A nanobody against an RNA-binding S4 domain-containing protein

The surface that the binder covered, on an RNA-binding S4 domain-containing protein from Raineyella, consisted of a strand near the C-terminus, the acidic loop leading into it, and a neighbouring patch of helix and loop. The binder was a nanobody, a single antibody domain with three variable loops, CDR1 to CDR3. All structures and outcomes here came from computational prediction, and real binding may differ.

Target sequence: MQSTSGPRTPGQDPQDTPPGAADDPISSAADEQTIKLGQFLKWANLAESGAEARELVQGGYVRVDGEVETRRGRHLHVGQQVTLAYPGEDEITVVVEDL

Starting nanobody: QVQLQESGGGLVMTGGSLRLSCAVSGRTRAVQASAWFRQAPGKEREFVSGMWYLDDSTYSADSVKDRFTISRDKTKNTVYLQMNSLKPEDTAVYYCAASRVHIGNRRPRLEDMHYWGQGTQVTVSS

Predicted starting complex, target first:
């Protein structure tokens, strides 16, 4: 089970990458902890339930990095911005943190 | 809409203590962070202390970090600033502010704030 992102101390140091590598090494981004959008909305208190999270996402009220996302299974990565834009209310944005 | 109402300001002697309160009302789910700022006459508004709600992380300006503590009572939707060992240079109007954005991993900044209270005067006399 992927751990939910918990609030943690700031992100990792940039890796020293050798300049000019001919083949891009396989990034360890596949090992980065991720959380699905629907789970994130509940964890961040933007949705009170799984049913509300589904309605918000499938209704088009949620953006990831400024683009509407309708798949509640969308994986989120550290540093992405999740915005809840419910009609008639001020937008709420949460930046995805480590862990 | 979110409304913020400060209370607890006043006149206090050097070395004394005050606790400021900031009652948060309205659409409280929108609030992702709170902070206290202050402004003395002739100076720019400056950060005092702040917290991100999601992880309860707190930050304070170096000039106050040993003396001031921000805290929150979720059941009362109230944010506090406990101010101890007050000095004349702490004299200012103190503003409660709140943000609709959670960033984390750094102090809340003035430009992160979306809602502001009216301010409460704190005066520290010799």
């Amino acid at each position: 089970m992927q751990s939910t992102s918990g609030p943690r101390t700031p992100g990792q140091d940039p890796q020293d990458t050798p300049p000019g590598a001919a083949d891009d090494p396989i990034s360890s981004a596949a090992d980065e902890q991720t959380i699905k959008l629907g789970q994130f909305l509940k964890w961040a208190n933007l949705a009170e339930s799984g049913a509300e999270a589904r309605e918000l996402v499938q209704g088009g009220y949620v953006r990831v990095d400024g683009e509407v996302e309708t798949r509640r299974g969308r994986h989120l990565h550290v540093g992405q911005q999740v915005t809840l834009a419910y009609p008639g209310e001020d937008e709420i944005t949460v930046v995805v943190e480590d862990l | 809409q979110v409304q913020l109402q400060e209370s607890g300001g006043g006149l206090v002697m050097t070395g004394g203590s005050l606790r400021l309160s900031c009652a948060v009302s309205g659409r409280t789910r929108a609030v992702q962070a709170s902070a206290w700022f202050r402004q003395a006459p002739g100076k720019e508004r400056e950060f005092v202390s702040g917290m991100w709600y999601l992880d309860d992380s707190t930050y304070s300006a170096d000039s106050v970090k040993d003396r001031f503590t921000i805290s929150r009572d979720k059941t009362k939707n109230t944010v506090y600033l406990q101010m101890n060992s007050l000095k004349p240079e702490d004299t200012a109007v103190y503003y409660c502010a709140a943000s609709r954005v959670h960033i984390g991993n750094r102090r809340p900044r003035l430009e992160d704030m979306h809602y502001w209270g009216q301010g409460t005067q704190v005066t520290v006399s010799s």

Residues were numbered sequentially along each chain, without an antibody numbering scheme. In the starting model, CDR3 paired with the target's strand at Thr93 to Val95, CDR1 reached the target's Leu46, Glu52, Glu89 and Ile92, and CDR2 rested on the target's Trp43 and Ala44. Each trial made one or more swaps in the running best, which at first was the starting nanobody.

The first trial was Arg29→Glu/Arg100→Pro. Arg29 had formed a salt bridge with the target's Glu52 and both packed against its Leu46 and hydrogen bonded to that backbone. Arg100 had touched the target's Asp90 and hydrogen bonded to the backbone of Glu91 and Thr93. The variant scored far below the running best, and no reliable binding arrangement emerged. Either swap could have been responsible: glutamate probably repelled the acidic surface, while proline lacks the backbone NH used in strand pairing.

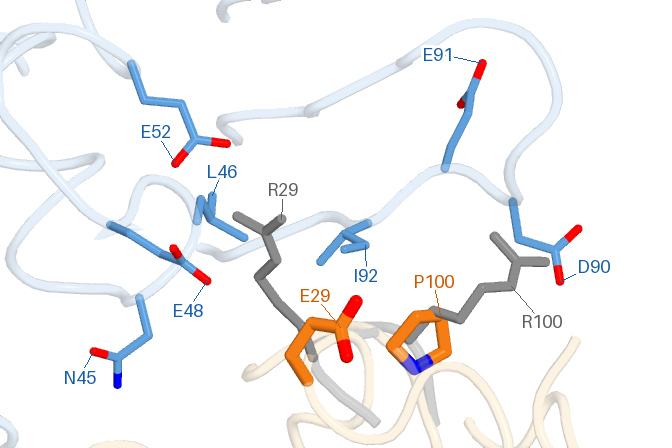
Arg29→Glu/Arg100→Pro near the target's Leu46, Glu52, Asp90 and Glu91, with old side chains gray, new ones orange and target residues blue. Throughout, dashed lines are the polar contacts of just the one model drawn; the text follows the consensus of the predictions, so the two can differ.

Trial 2 combined Asp55→Asn/Val101→Gly/Asn105→Gly. Asp55 had sat near the like charge of the target's Glu97, Val101 had packed on the target's Thr93, and Asn105 had only grazed Glu97. Together the swaps were predicted to diminish binding greatly, and the model could not place the nanobody with confidence. Two new glycines may have left CDR3 too flexible, although no swap was tested separately.

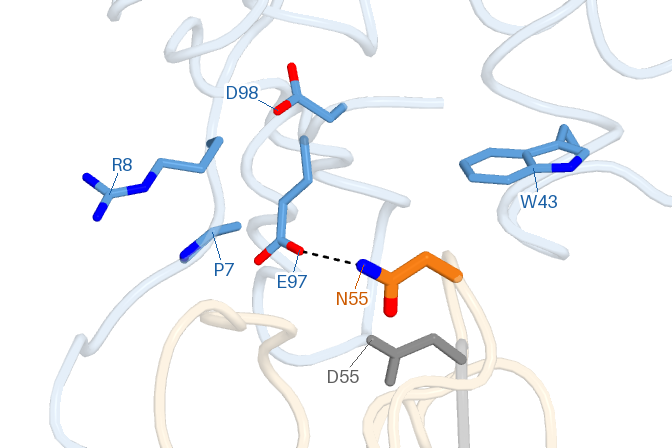
Asp55→Asn, shown with the target's Trp43, Glu97 and Asp98.

Trial 3 made the single swap Arg100→Gln, at the residue that had lain against the target's Asp90 and bonded to the backbone of Glu91 and Thr93. It scored about level with the running best and was not kept. The nanobody took a different pose, with Gln100 merely brushing the target's Thr93 and Val94. Arginine thus seemed to help define the original pose without being the only route to a comparable score.

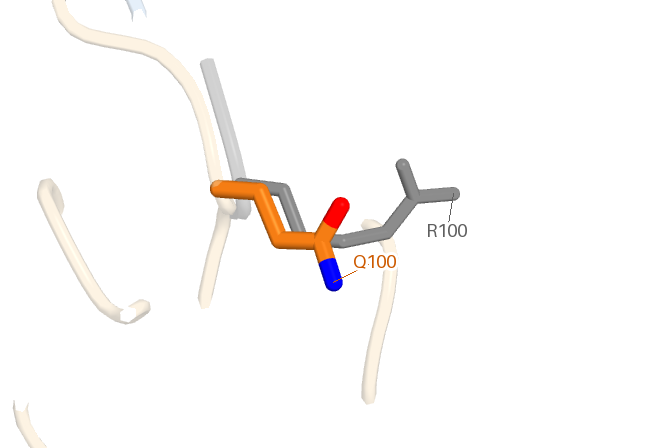
Arg100→Gln, with no target residue near enough to be drawn.

In trial 4 the swaps were Ala30→Gly/Val101→Leu/His102→Phe. Ala30 had touched the target's Ile92, and Val101 its Thr93. His102 had made backbone hydrogen bonds with the target's Thr93 and Val95, packed on Val94 and Glu97, and hydrogen bonded to Glu97. The combination was computed to be highly unfavorable and gave no dependable pose. Phenylalanine has no side-chain donor for Glu97, and glycine has no methyl group to offer Ile92, so either loss might have contributed.

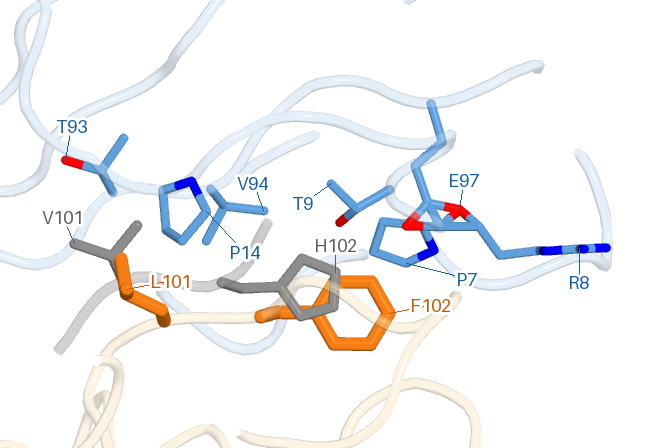
Val101→Leu and His102→Phe beside the target's Thr93, Val94 and Glu97.

Trial 5 introduced Tyr53→Leu in CDR2, where the tyrosine had made no persistent contact with the target. This design scored far above the starting nanobody and became the running best. Leu53 had no persistent contact either, but the binder's Gln1 now hydrogen bonded to the backbone of the target's Gly88 and packed on Glu89. Those distant contacts did not readily explain the gain; the swap may have acted through the shape of the loop.

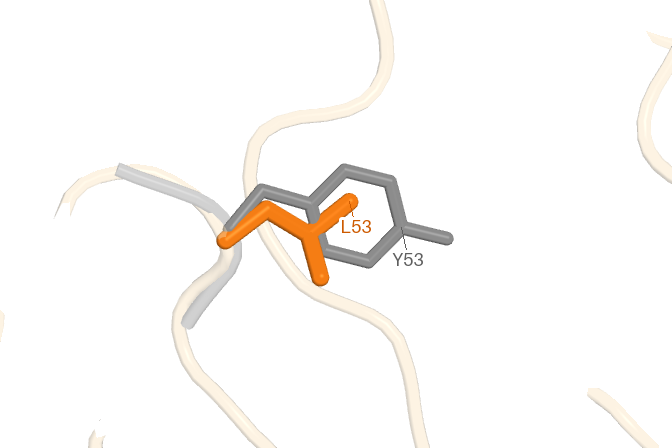
Tyr53→Leu, with no target residue within drawing range.

Trial 6 paired Arg27→Lys/Arg29→Tyr. Arg27 had packed on the target's Glu89 and Ile92, formed a salt bridge with Glu89 and hydrogen bonded to the backbone of Asp90. Arg29 had contacted the target's Asn45 and Leu46 and paired with Glu52. The variant was far inferior by the score, and its placement was uncertain. Tyrosine could not replace a salt bridge, and lysine, though positive, perhaps lacked the reach and multiple donors of arginine.

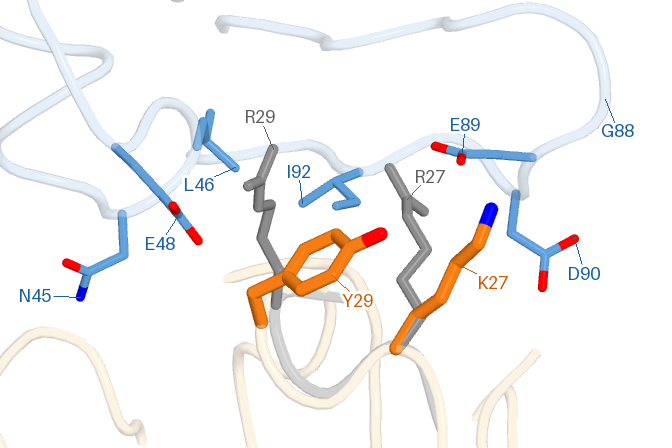
Arg27→Lys/Arg29→Tyr among the target's Asn45, Leu46, Glu89, Asp90 and Ile92.

Trial 7 tested Leu54→Val, where leucine had packed on the target's Trp43 and Ala44. The swap was predicted to destabilize the complex severely. Yet Val54 touched the same residues, and the binder's Arg100 gained a salt bridge with the target's Asp90, so the contacts did not account for the drop. Valine is shorter and branches next to the backbone, which may have spoiled the fit.

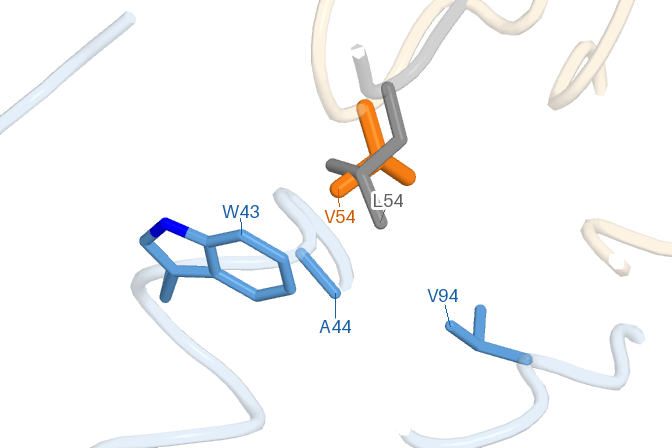
Leu54→Val facing the target's Trp43, Ala44 and Val94.

Trial 8 brought together Leu54→Ile/His102→Tyr, changing the residue on the target's Trp43 and Ala44 and the one bonded to its strand and Glu97. The result scored well below the running best. Ile54 kept leucine's partners and added the target's Val94, while Tyr102 kept the strand pairing but made no hydrogen bond to Glu97, which bonded to the binder's Asn105 instead. The binder's Arg27 also lost its hold on the target's Asp90 and Ile92. Isoleucine branches as valine does, which suggested a shared problem, but the tyrosine's part could not be separated.

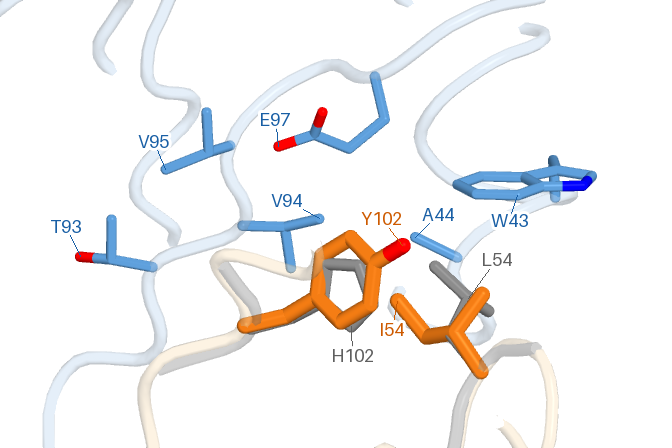
Leu54→Ile/His102→Tyr with the target's Trp43, Ala44, Val94 and Glu97.

Trial 9 was Gln32→Met/His102→Tyr. Gln32 had touched only the target's Ile92, and His102 had held the strand and Glu97. The pair was predicted to boost binding and was carried into the running best. Met32 packed on the target's Leu46, Ile92 and Val94, Tyr102 preserved histidine's contacts, including the Glu97 hydrogen bond, and the binder's Arg100 gained a salt bridge with the target's Asp90. A flexible, nonpolar side chain plausibly suited that hydrophobic cluster, though the gain belonged to the pair.

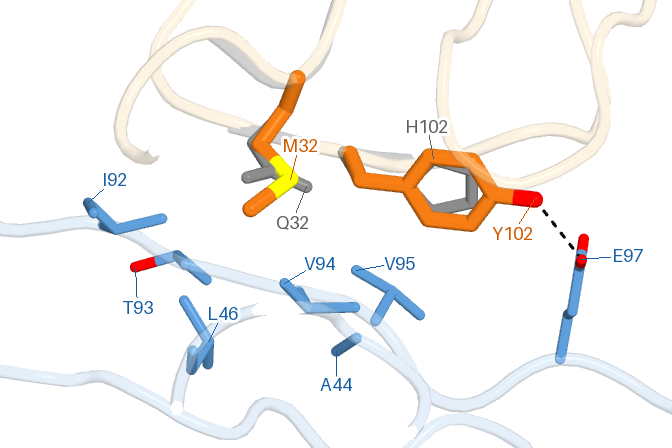
Gln32→Met/His102→Tyr against the target's Leu46, Ile92, Val94 and Glu97.

Trial 10 applied Arg27→Lys/Asp55→Ala/Tyr102→Met. Arg27 had gripped the target's acidic loop and Ile92, Asp55 had lain near its Glu97, and Tyr102 had bonded to Glu97 and the strand. These swaps were computed to be strongly unfavorable, with no trustworthy pose. Any relief from removing the negative charge was apparently outweighed, perhaps by lysine at 27 or by methionine's lack of a side-chain donor for Glu97.

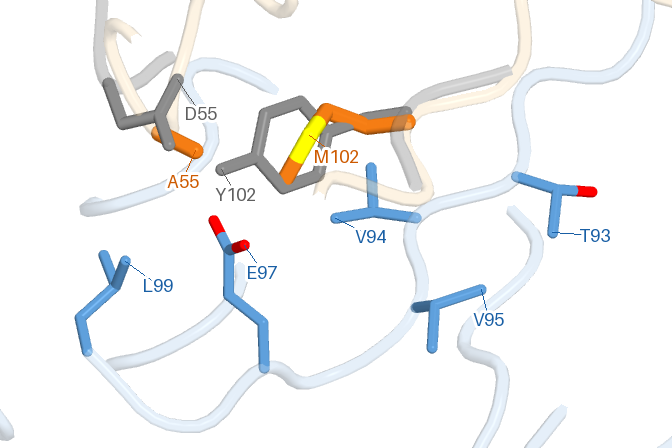
Asp55→Ala and Tyr102→Met near the target's Thr93, Val94, Val95 and Glu97.

Trial 11 made the swap Arg100→Phe. The arginine had a salt bridge with the target's Asp90 and hydrogen bonds to the backbone of Glu91 and Thr93. By the score, phenylalanine was greatly inferior. The pose changed, leaving Phe100 in faint contact with the target's Ala44, Thr93 and Val94. As with glutamine, losing arginine moved the binder, but a bulky nonpolar ring seemed less able to find a good alternative.

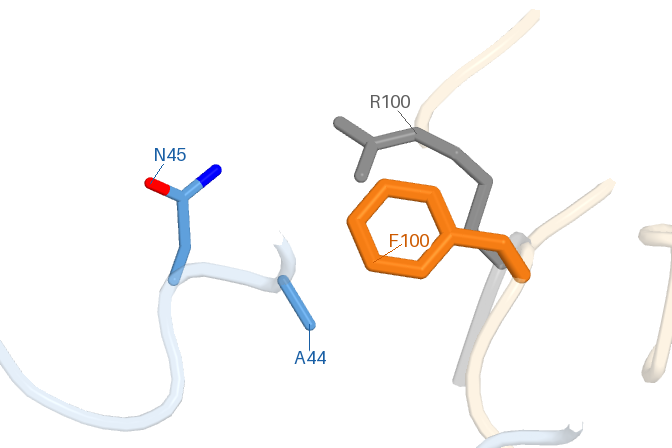
Arg100→Phe, drawn with the target's Ala44 and Asn45.

Trial 12 was the reversion Tyr102→His, at the residue that had paired with the target's Thr93 and Val95, packed on Val94 and bonded to Glu97. It scored far below the running best. In a shifted pose, His102 retained only its backbone pairing with the target's Thr93. Since histidine had made all those contacts earlier, its fit apparently depended on the surrounding residues. The result also implied that Met32 alone had not delivered the gain in trial 9.

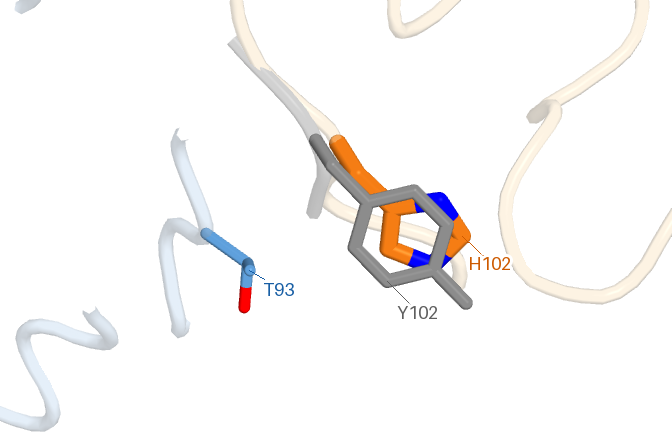
Tyr102→His next to the target's Thr93.

Trial 13 combined Asp55→Asn/Val101→Leu/Tyr102→His. Asp55 had faced the target's Glu97, Val101 had rested on its Thr93, and Tyr102 had engaged the strand and Glu97. The three swaps were predicted to stabilize the complex, and the variant became the running best. Asn55 packed on and hydrogen bonded to the target's Glu97, Leu101 stayed on Thr93, and His102 made all of tyrosine's contacts, although the binder's Arg29 lost a salt bridge with the target's Glu48. Comparison with trial 12 pointed to Asn55, Leu101 or both. Turning a charge repulsion into a hydrogen bond was the more evident explanation.

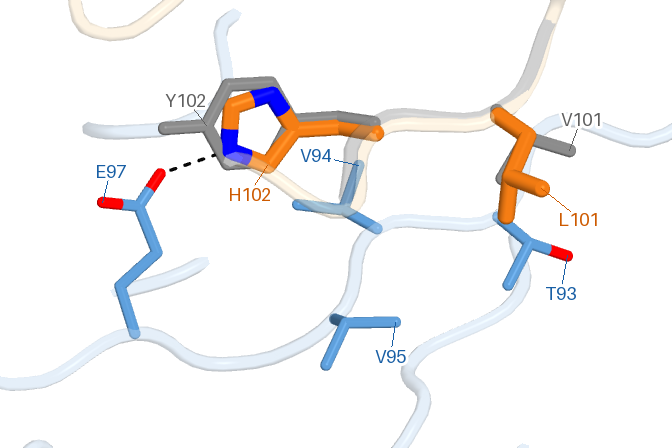
Val101→Leu and Tyr102→His along the target's Thr93, Val94, Val95 and Glu97.

Trial 14 examined Leu54→Asn, where leucine now packed on the target's Trp43, Ala44 and Val94. This was predicted to diminish binding sharply, and the model settled on no convincing arrangement. Asparagine resembles leucine in outline, but its polar amide was probably a poor partner for that nonpolar patch.

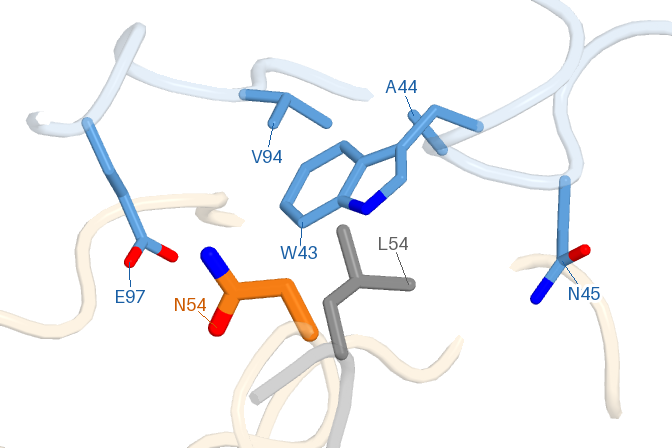
Leu54→Asn near the target's Trp43, Ala44, Asn45 and Val94.

Trial 15 consisted of Met32→Gln/Trp52→Tyr/His102→Tyr. Met32 had packed on the target's Leu46, Ile92 and Val94, Trp52 had made no lasting target contact, and His102 had held the strand and Glu97. The variant was markedly inferior by the score. Gln32 reached only the target's Ile92, Tyr52 made no lasting contact, and Tyr102 kept histidine's partners. The binder's Asn55 stopped packing on the target's Glu97, while Gln1 gained contact with Glu89. Reduced hydrophobic packing was a likely cause, though an indirect effect of replacing Trp52 remained possible.

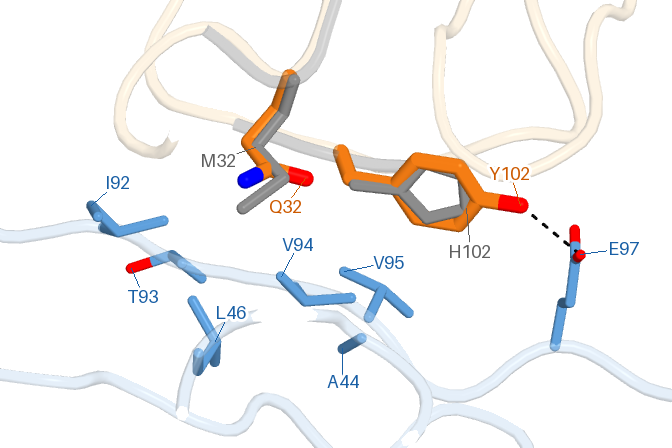
Met32→Gln and His102→Tyr with the target's Leu46, Ile92, Val94 and Glu97.

Trial 16 placed Leu54→Tyr at the contact with the target's Trp43, Ala44 and Val94. It was computed to be very unfavorable, and no credible pose was found. The ring may have been too large for a site that seemed to need both leucine's shape and its nonpolar character.

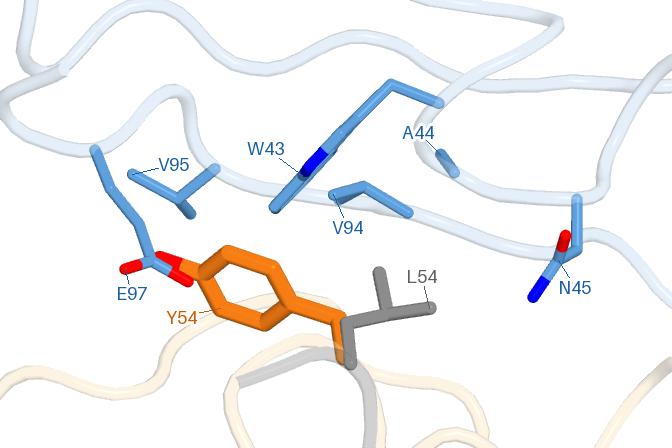
Leu54→Tyr beside the target's Trp43, Ala44, Val94 and Glu97.

The overall best was the design from trial 13, which carried Gln32→Met/Tyr53→Leu/Asp55→Asn/Val101→Leu. It scored far above the starting nanobody, and its interface was predicted with confidence.

Final nanobody: QVQLQESGGGLVMTGGSLRLSCAVSGRTRAVMASAWFRQAPGKEREFVSGMWLLNDSTYSADSVKDRFTISRDKTKNTVYLQMNSLKPEDTAVYYCAASRLHIGNRRPRLEDMHYWGQGTQVTVSS

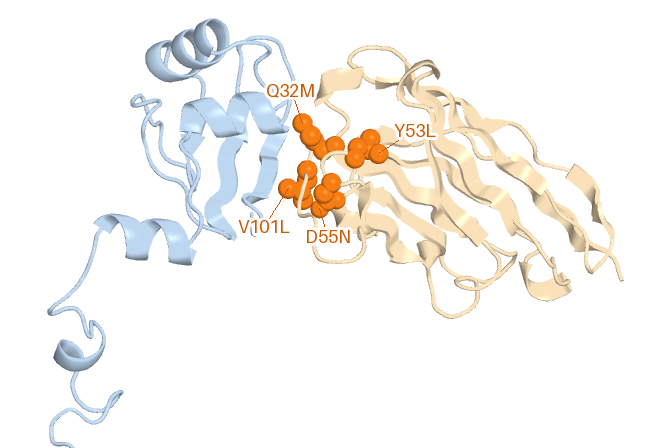
The whole final complex, with the target pale blue, the binder pale orange and the side chains that differ from the start as orange spheres.

The predictions favored a binder that paired its backbone with the target's Thr93 and Val95, covered the nonpolar residues alongside, and met the surrounding acids with positive charges or hydrogen bond donors. The binder's Arg27, Arg29 and Arg100 served the target's Glu89, Glu52 and Asp90 respectively, although the first two were never swapped alone. Near the target's Glu97, the favored arrangement was a neutral asparagine at binder position 55 and a ring with a donor at 102, histidine or tyrosine depending on the other residues.

For nonpolar packing, the predictions favored the binder's Leu54 on the target's Trp43, Ala44 and Val94, with Met32 across the target's Leu46, Ile92 and Val94 and Leu101 on its Thr93. Leucine was also preferred at binder position 53, despite making no steady contact. The clearest things to avoid were valine, asparagine or tyrosine at 54 and phenylalanine at 100. Isoleucine at 54, replacements for the CDR1 arginines, glycine or proline in the contacting loops, and side chains without a donor at 102 were also disfavored, but only on the evidence of combined swaps.